The site on this target, an HTH hxlR-type domain-containing protein from Pseudomonadota, poses a problem of mixed chemistry. Its mostly helical surface sets nonpolar side chains among acidic and basic ones, so a binder must cover greasy patches while accommodating the charges beside them. The binder here is a nanobody (VHH) of 119 residues. Nothing has been tested in the laboratory: all structures and effects on binding are computed.

Target sequence: MRDVLDRIGDQWSMLVLSSLWEGTKRFNELGRQIGDISKQMLSRTLRRLEQDGFVRRTVYAEVPPRVEYELTDLGRSFMEPMRALVVWADENHAAIRAARNHYQD

Starting nanobody: QLQLVESGGGLVQPGGSLRLSCEASGFISSINQVYWYRQAPGKQRELVAFIGSDGRTNYADSVKGRFTISRDNAKNTVYLQMNSLRPEDTAIYYCVTIRFVEGRLRLYWGKGTPVTVSS

In silico complex, binder last:
């Protein structure tokens, strides 16, 4: 339970998983899509997700080597509860805005 | 700009069939993962079917064996074949995708296509 909760509480892990949900990507593409993540943080995050079995890293023997990242089956299954959360947030967005407006009044 | 357009809804008798289409448009509109949701009057939206970029499918228990989701990547289109339709299948059907855009997850809903199953 705690290890799963660590992934939910880790902003960078969730952003990387969200980006790879679209499909396979290279390192610089991930950094560009996430925006304000440092290369050091992105590298650490990818290594951690690979160790946990959520992300697969593939190295193609080219010159220079081509490295790609993708979700594993486990990573995709973790994103299913995330889909439900995104849909819930979309359905409740207006109620949240209304609550914020009343608070500021 | 990614847009989803549903078509193929209409009025059909119980036991009949309909084929819904969800076509994606726009220059970045290659279909990856698509969900079909439906919403009956007075009810919450419910998930009906899913197809992933890799072709995996999943179905709500209420439609297993009757509905089939498929995709044609060349046309950027996902289909929902609905057979053995029942009055309880009456709803507005929406196709939905989730994309990662500018550091955020965004939902793209179609406008919905109404399906009515009635004598």
């Amino acid at each position: 339970m705690r290890d799963v909760l660590d992934r939910i509480g880790d902003q960078w892990s969730m952003l990387v998983l969200s980006s790879l949900w679209e499909g396979t990507k290279r390192f610089n593409e991930l950094g560009r899509q996430i925006g304000d993540i440092s290369k050091q943080m992105l590298s650490r995050t990818l290594r951690r997700l690979e160790q946990d079995g959520f992300v697969r890293r593939t190295v193609y023997a080219e010159v220079p080597p081509r490295v790609e990242y993708e979700l594993t089956d486990l990573g995709r299954s973790f994103m299913e509860p995330m889909r439900a959360l995104v849909v819930w947030a979309d359905e409740n967005h207006a109620a949240i805005r209304a609550a914020r407006n009343h608070y500021q009044d | 700009q990614l847009q989803l357009v549903e078509s193929g809804g209409g009025l059909v008798q119980p036991g009949g069939s309909l084929r819904l289409s969800c076509e994606a448009s726009g220059f970045i509109s290659s279909i990856n993962q698509v969900y079909w949701y439906r919403q009956a009057p007075g009810k919450q939206r419910e998930l009906v079917a899913f197809i992933g970029s890799d072709g995996r499918t999943n179905y709500a228990d209420s439609v297993k064996g009757r509905f089939t989701i498929s995709r044609d990547n060349a046309k950027n289109t996902v289909y929902l074949q609905m057979n053995s339709l029942r009055p309880e299948d009456t709803a507005i059907y929406y196709c939905v995708t989730i994309r990662f855009v500018e550091g955020r997850l965004r939902l793209y809903w179609g406008k919905g296509t109404p399906v009515t199953v009635s004598s």

Numbering runs sequentially along each chain and follows no antibody scheme. At the start, the binder's CDR3 loop lays Ile98, Phe100, Leu105 and Leu107 against the target, while framework Tyr37 and Trp109 hydrogen-bond to target Arg83 and Asp90, respectively. Each variant is built from, and compared with, the best design so far, called the baseline.

## Position 99

What does R99L do in the binder's CDR3? It is predicted to weaken binding. Arg99 only grazes target Glu22, yet the leucine variant has no reliable pose. Losing a positive charge near that acid may matter, but so faint a contact explains little.

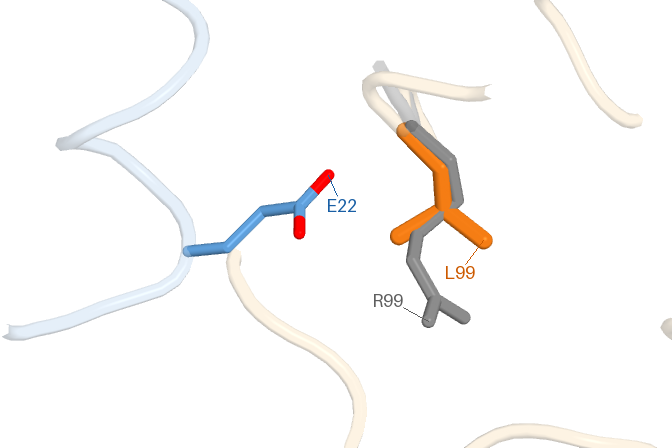
R99L beside target Glu22, with the old side chain in gray, the new one in orange and target residues in blue. The close-ups each come from a single predicted structure, whose polar contacts are dashed; the text follows the consensus of the predictions, so the two can differ.

## Position 107

How does a large ring fare in CDR3 with L107W? The variant is inferior by the score. Binder Leu107 rests against target Val86, Val87 and Asp90, and tryptophan may be too bulky for that spot, although its placement is uncertain.

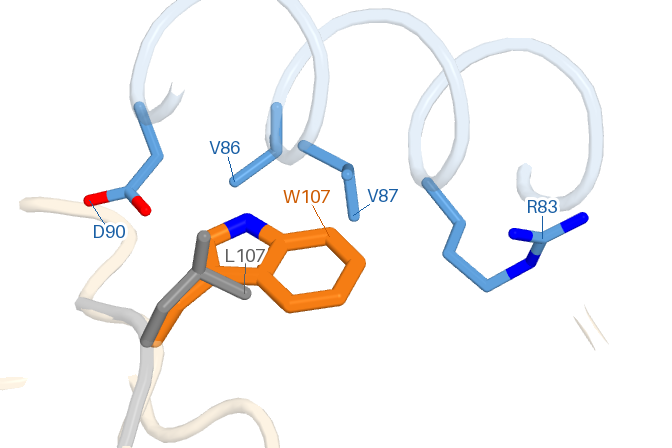
L107W overlaid on the baseline pose, with target Arg83, Val86, Val87 and Asp90.

## Glutamine at 100

What follows when F100Q trades a CDR3 ring for an amide? The result is expected to be a weaker binder. Phe100 lies against target Leu15, Ser18, Ser19, Glu22, Gln33 and Ile34, and its backbone hydrogen-bonds to Glu22. No dependable pose emerges with glutamine, which is probably too polar to cover this patch well.

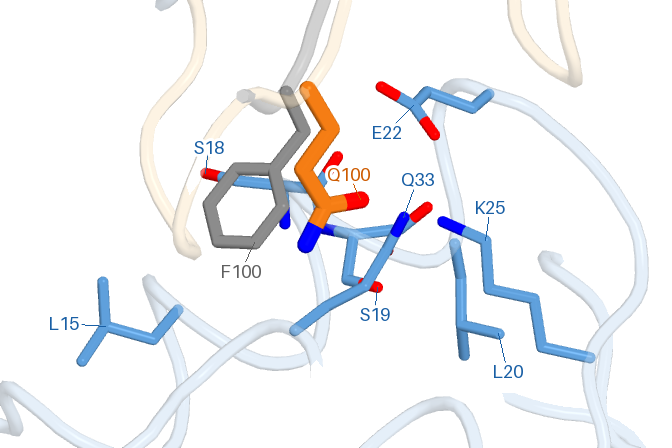
F100Q overlaid on the baseline pose, with target residues including Leu15, Ser18, Ser19 and Glu22.

## Nonpolar residues in CDR1

What is the effect of N32L + Q33F? The pair is predicted to be deleterious. In the baseline, binder Asn32 brushes target Glu22 and binder Gln33 leans on target Trp21. Both amides become nonpolar at once and the variant cannot be placed reliably, so neither change can be singled out.

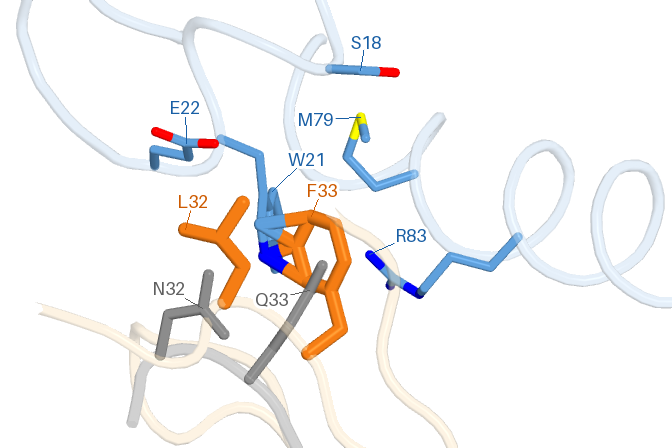
N32L + Q33F near target Ser18, Trp21, Glu22, Met79 and Arg83.

## Charges in CDR3

How does I98D + L107K fare, with each new charge near an opposite one on the target? It is predicted to weaken binding. Binder Ile98 contacts target Trp21 and Arg83, while binder Leu107 contacts target Val86, Val87 and Asp90. Salt bridges look possible on paper, but no trustworthy pose supports them. Stripping water from charged groups may cost more than pairing returns.

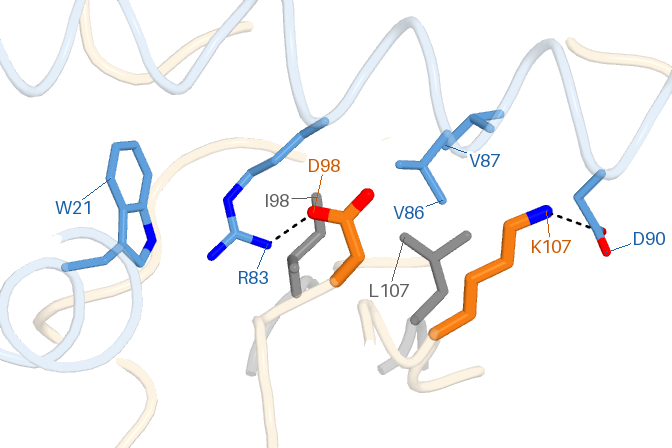
I98D + L107K with target Trp21, Arg83, Val86, Val87 and Asp90.

## Lysine at 103

What happens when G103K adds a side chain to CDR3? The change is predicted to strengthen binding and enters the baseline. Gly103 scarcely reaches target Leu15 and Gln33, whereas Lys103 forms a salt bridge with target Asp36 and a hydrogen bond to the backbone of target Ile34. The added reach plausibly helps.

Elsewhere, the backbone of binder Phe100 gains a hydrogen bond to target Gln33, and binder Leu105 and Trp109 meet target Val86 and Val87, respectively. Binder Ile98 loses touch with target Arg83.

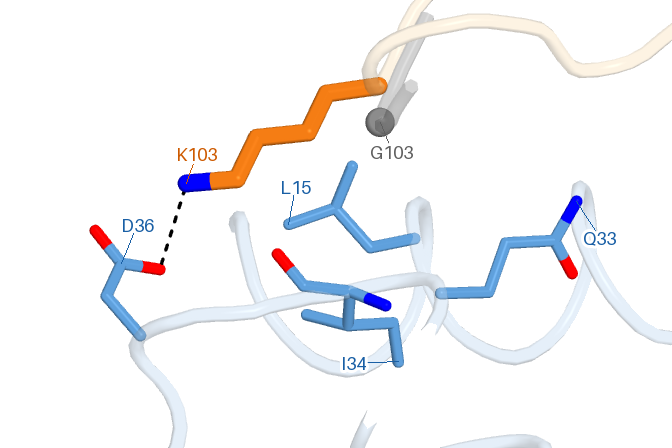
G103K with target Leu15, Gln33, Ile34 and Asp36.

## Polar residues in CDR1

Where does N32R + Q33T stand against the baseline? It is inferior by the score. Binder Asn32 now hydrogen-bonds to the backbone of target Glu22, and binder Gln33 just skims target Trp21. Arginine might forfeit that bond, but with paired changes and an uncertain pose the cause stays open.

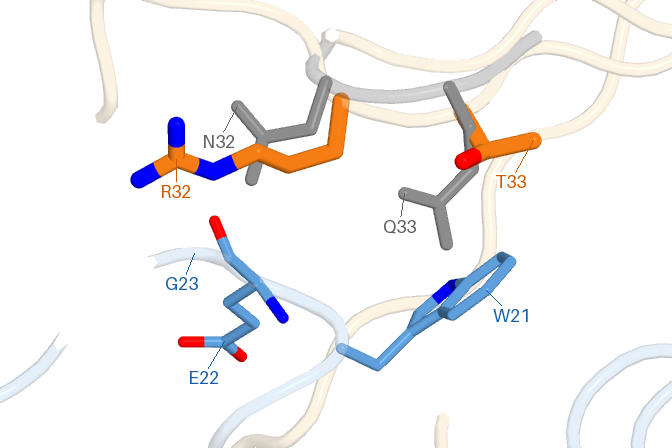
N32R + Q33T with target Trp21, Glu22 and Gly23.

## Proline at 98

What does I98P do to CDR3? The variant is expected to be a much weaker binder. Ile98 sits against target Trp21 and Val86, and no reliable arrangement is found with proline. Proline restricts the backbone and lacks an amide hydrogen, so it may distort the loop as well as remove packing.

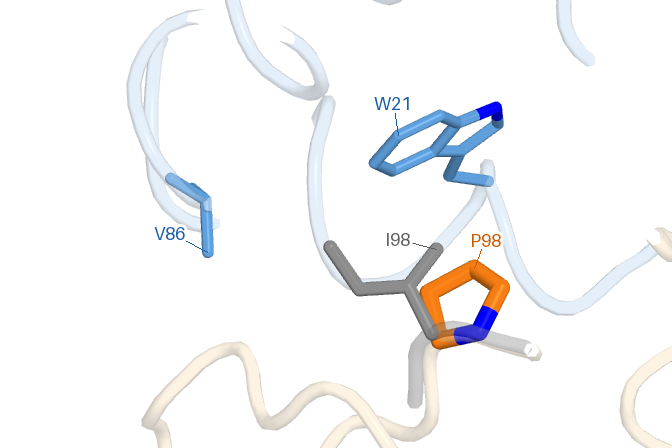
I98P overlaid on the baseline pose, with target Trp21 and Val86.

## Positions 32 and 35

How does CDR1 respond to N32V + Y35R? The pair is predicted to be strongly deleterious. Binder Asn32 bonds to the backbone of target Glu22, while binder Tyr35 hydrogen-bonds to target Glu80 and lies against both Glu80 and Arg83. The variant's pose is unresolved. A new arginine could repel target Arg83, though the valine may also contribute.

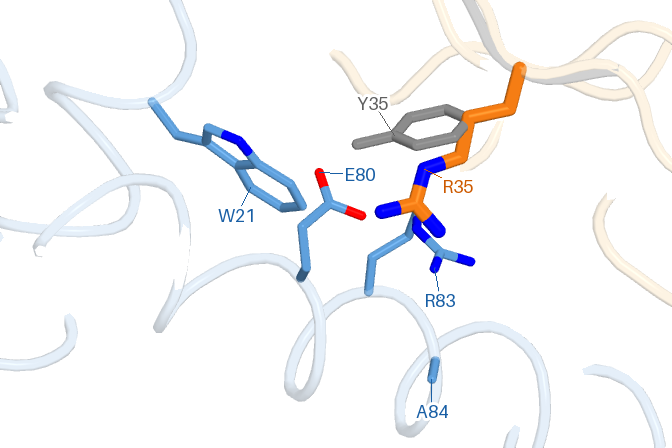
Y35R overlaid on the baseline pose, with target Trp21, Glu80, Arg83 and Ala84.

## Leucine at 100

What comes of F100L, which puts a smaller nonpolar residue in CDR3? It is superior by the score and is carried forward. Leu100 keeps the contacts with target Leu15, Ser18, Ser19 and Gln33 and the backbone hydrogen bonds to Glu22 and Gln33, giving up only the packing against Glu22. Set beside F100Q, this suggests that the patch needs nonpolar character but no ring.

In CDR2, binder Ser53 gains a hydrogen bond to the backbone of target Glu22, and binder Asp54 a salt bridge with target Arg76. Binder Ile98 trades target Val86 for Arg83.

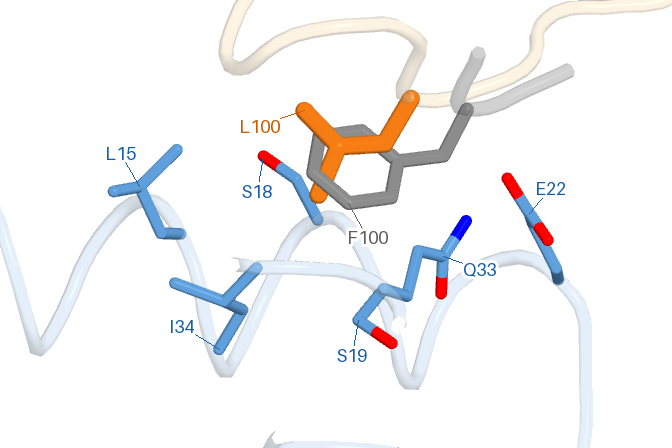
F100L with target Leu15, Ser18, Ser19, Glu22, Gln33 and Ile34.

## Positions 103 and 105

What is the outcome of K103G + L105F in CDR3? Binding is predicted to weaken. Glycine makes backbone hydrogen bonds with target Gln33 and Ile34, but lysine's contact with target Leu15 and its bridge to Asp36 disappear. Binder Phe105 retains target Ser18, Met82 and Val86 while losing Trp21.

Target Trp21 also loses binder Ile98, though it gains binder Phe50. Either the missing lysine or the rearranged packing could be responsible.

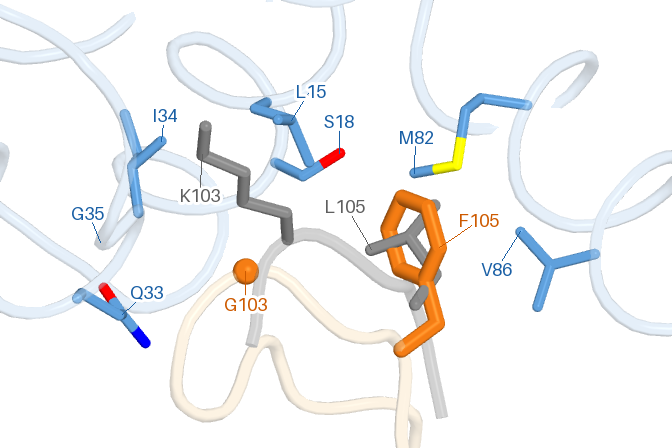
K103G + L105F with target residues including Leu15, Ser18, Gln33, Ile34, Met82 and Val86.

## Positions 32 and 52

How does N32G + G52W fare, removing a side chain from CDR1 and adding one to CDR2? The variant is expected to be a much stronger binder and becomes the baseline. Gly52 has no lasting contact, whereas Trp52 lies against target Trp21, Leu71, Arg76 and Met79. Binder position 32 goes from resting on target Glu22 to hardly meeting it.

Binder Phe50 also picks up target Glu80, while binder Leu105 lets go of target Met82 and Val86. Covering a largely nonpolar patch with the indole ring is the likeliest source of the gain, but neither change is tested alone.

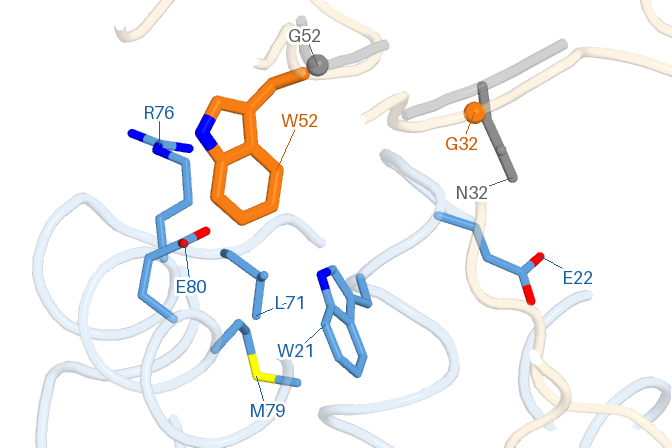
N32G + G52W with target Trp21, Glu22, Leu71, Arg76, Met79 and Glu80.

## Valine at 33

What does Q33V do in CDR1? It is predicted to be neutral, so the baseline keeps glutamine. Both side chains rest on target Trp21, which suggests that this contact does not depend on the amide.

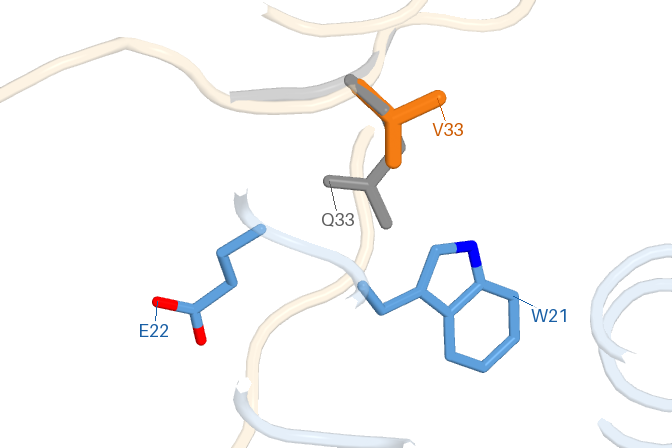
Q33V with target Trp21 and Glu22.

## Asparagine at 100

What follows from L100N, a polar replacement of similar size in CDR3? The change is predicted to be deleterious. Asn100 keeps the backbone bonds and adds hydrogen bonds to target Ser19 and the backbone of target Leu15. However, it no longer packs against target Leu15, Ser19 or Gln33, and binder Leu105 loses target Ser18. The new bonds apparently fail to repay the lost nonpolar cover, in keeping with F100Q.

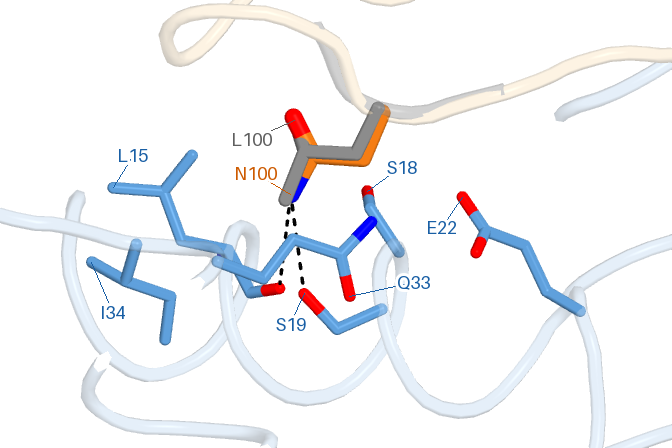
L100N with target Leu15, Ser18, Ser19, Glu22, Gln33 and Ile34.

## Position 50

How does adding a hydroxyl to CDR2 through F50Y turn out? The variant is about level by the score and is not kept. Tyr50 preserves the contact with target Glu80 and adds a hydrogen bond to it. That bond may merely replace ones that both groups would make with water.

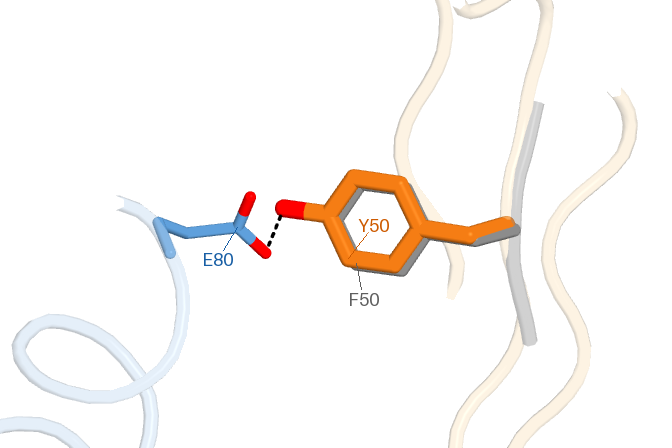
F50Y with target Glu80.

## Threonine at 32

What is the effect of G32T in CDR1? Predicted binding is essentially unchanged, and glycine stays. Threonine makes fuller contact with target Glu22, and binder Ser53 regains its bond to that residue's backbone. Glycine itself therefore seems unnecessary, which fits the inference that binder Trp52 drives the gain from N32G + G52W.

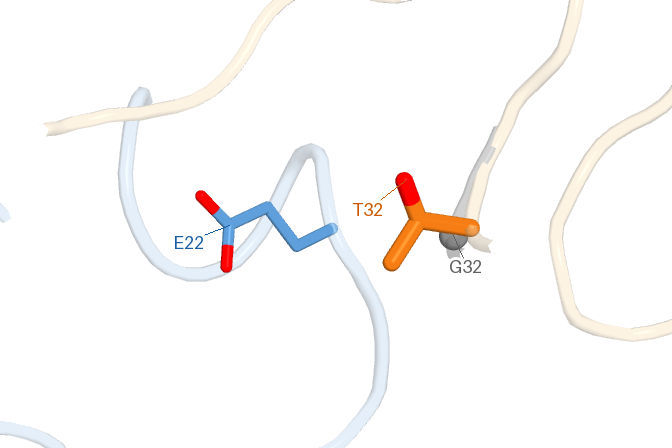
G32T with target Glu22.

## Tyrosine at 33

What happens when Q33Y sets a CDR1 ring beside target Trp21? The variant is far inferior by the score. Tyrosine touches Trp21 as glutamine does, and binder Leu105 even gains target Val86, so the contacts do not explain the drop. Crowding is one possibility, given that the smaller valine is tolerated.

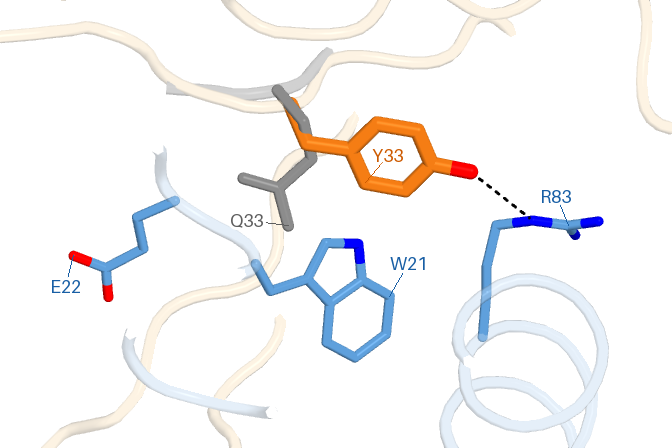
Q33Y with target Trp21, Glu22 and Arg83.

## Positions 35 and 98

How does Y35M + I98Y fare, taking a ring from CDR1 and adding one to CDR3? It is predicted to weaken binding greatly. Met35 keeps target Arg83 but lacks the hydrogen bond that Tyr35 now makes to target Trp21. Tyr98 hydrogen-bonds to Trp21 and lies against it and target Glu22, abandoning isoleucine's contacts with target Arg83 and Val86.

Binder Trp52 also loses target Met79, and binder Arg99 stops packing against target Glu22. The larger residue at 98 may disturb its neighbors, although the changes cannot be separated.

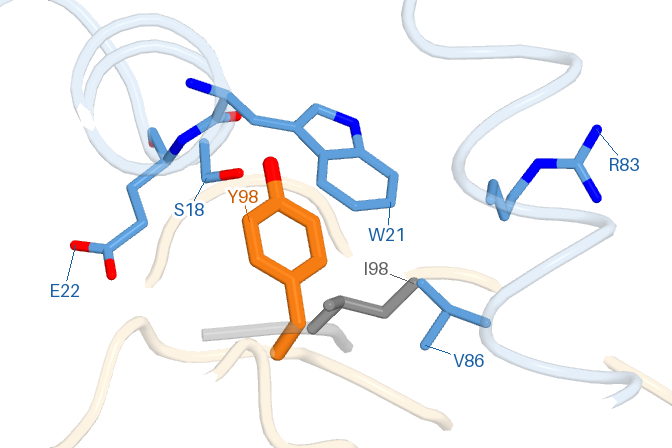
I98Y with target Ser18, Trp21, Glu22, Arg83 and Val86.

## Methionine at 103

What does removing a CDR3 charge through K103M do? It is predicted to be neutral, and lysine remains. Methionine loses the salt bridge to target Asp36 but still lies against target Leu15 and Asp36, and it reaches target Trp12. Extra nonpolar contact seems able to stand in for the charge pair.

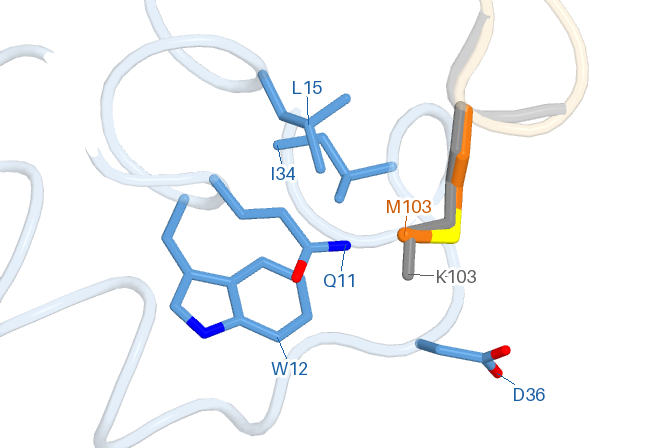
K103M with target Gln11, Trp12, Leu15, Ile34 and Asp36.

## What the target wants

The best design overall carries N32G + G52W + F100L + G103K. It is far superior to the start by the score, and its interface is modelled with confidence.

Final nanobody: QLQLVESGGGLVQPGGSLRLSCEASGFISSIGQVYWYRQAPGKQRELVAFIWSDGRTNYADSVKGRFTISRDNAKNTVYLQMNSLRPEDTAIYYCVTIRLVEKRLRLYWGKGTPVTVSS

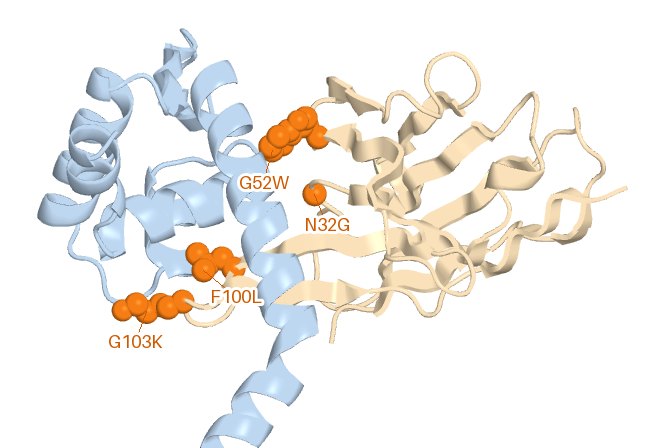
The whole final complex, with the target in pale blue, the binder in pale orange and side chains that differ from the start as orange spheres.

The predictions favor well-fitted nonpolar cover around target Trp21. On the binder, that means a large aromatic residue, Trp52, extending to target Leu71, Arg76 and Met79, together with aliphatic Ile98 and Leu105. Binder Leu107 covers target Val86 and Val87. At binder position 100, facing target Leu15, leucine is favored over phenylalanine and the polar amides. Position 103 suits a long, flexible side chain, either lysine or methionine, that reaches target Leu15 and Asp36.

Polar contacts complete the modelled interface: binder Tyr35, Tyr37 and Trp109 hydrogen-bond to target Trp21, Arg83 and Asp90, respectively, and binder Arg99 pairs with target Glu22. There is some latitude in the binder, with glycine or threonine at 32, glutamine or valine at 33, and phenylalanine or tyrosine at 50.

The predictions disfavor proline at binder position 98, leucine at 99, tyrosine at 33 and tryptophan at 107. On the less direct evidence of paired changes, they also argue against replacing Tyr35 or putting charges at 98 and 107. An added hydrogen bond is no guarantee of stronger predicted binding, especially when it comes at the cost of nonpolar packing.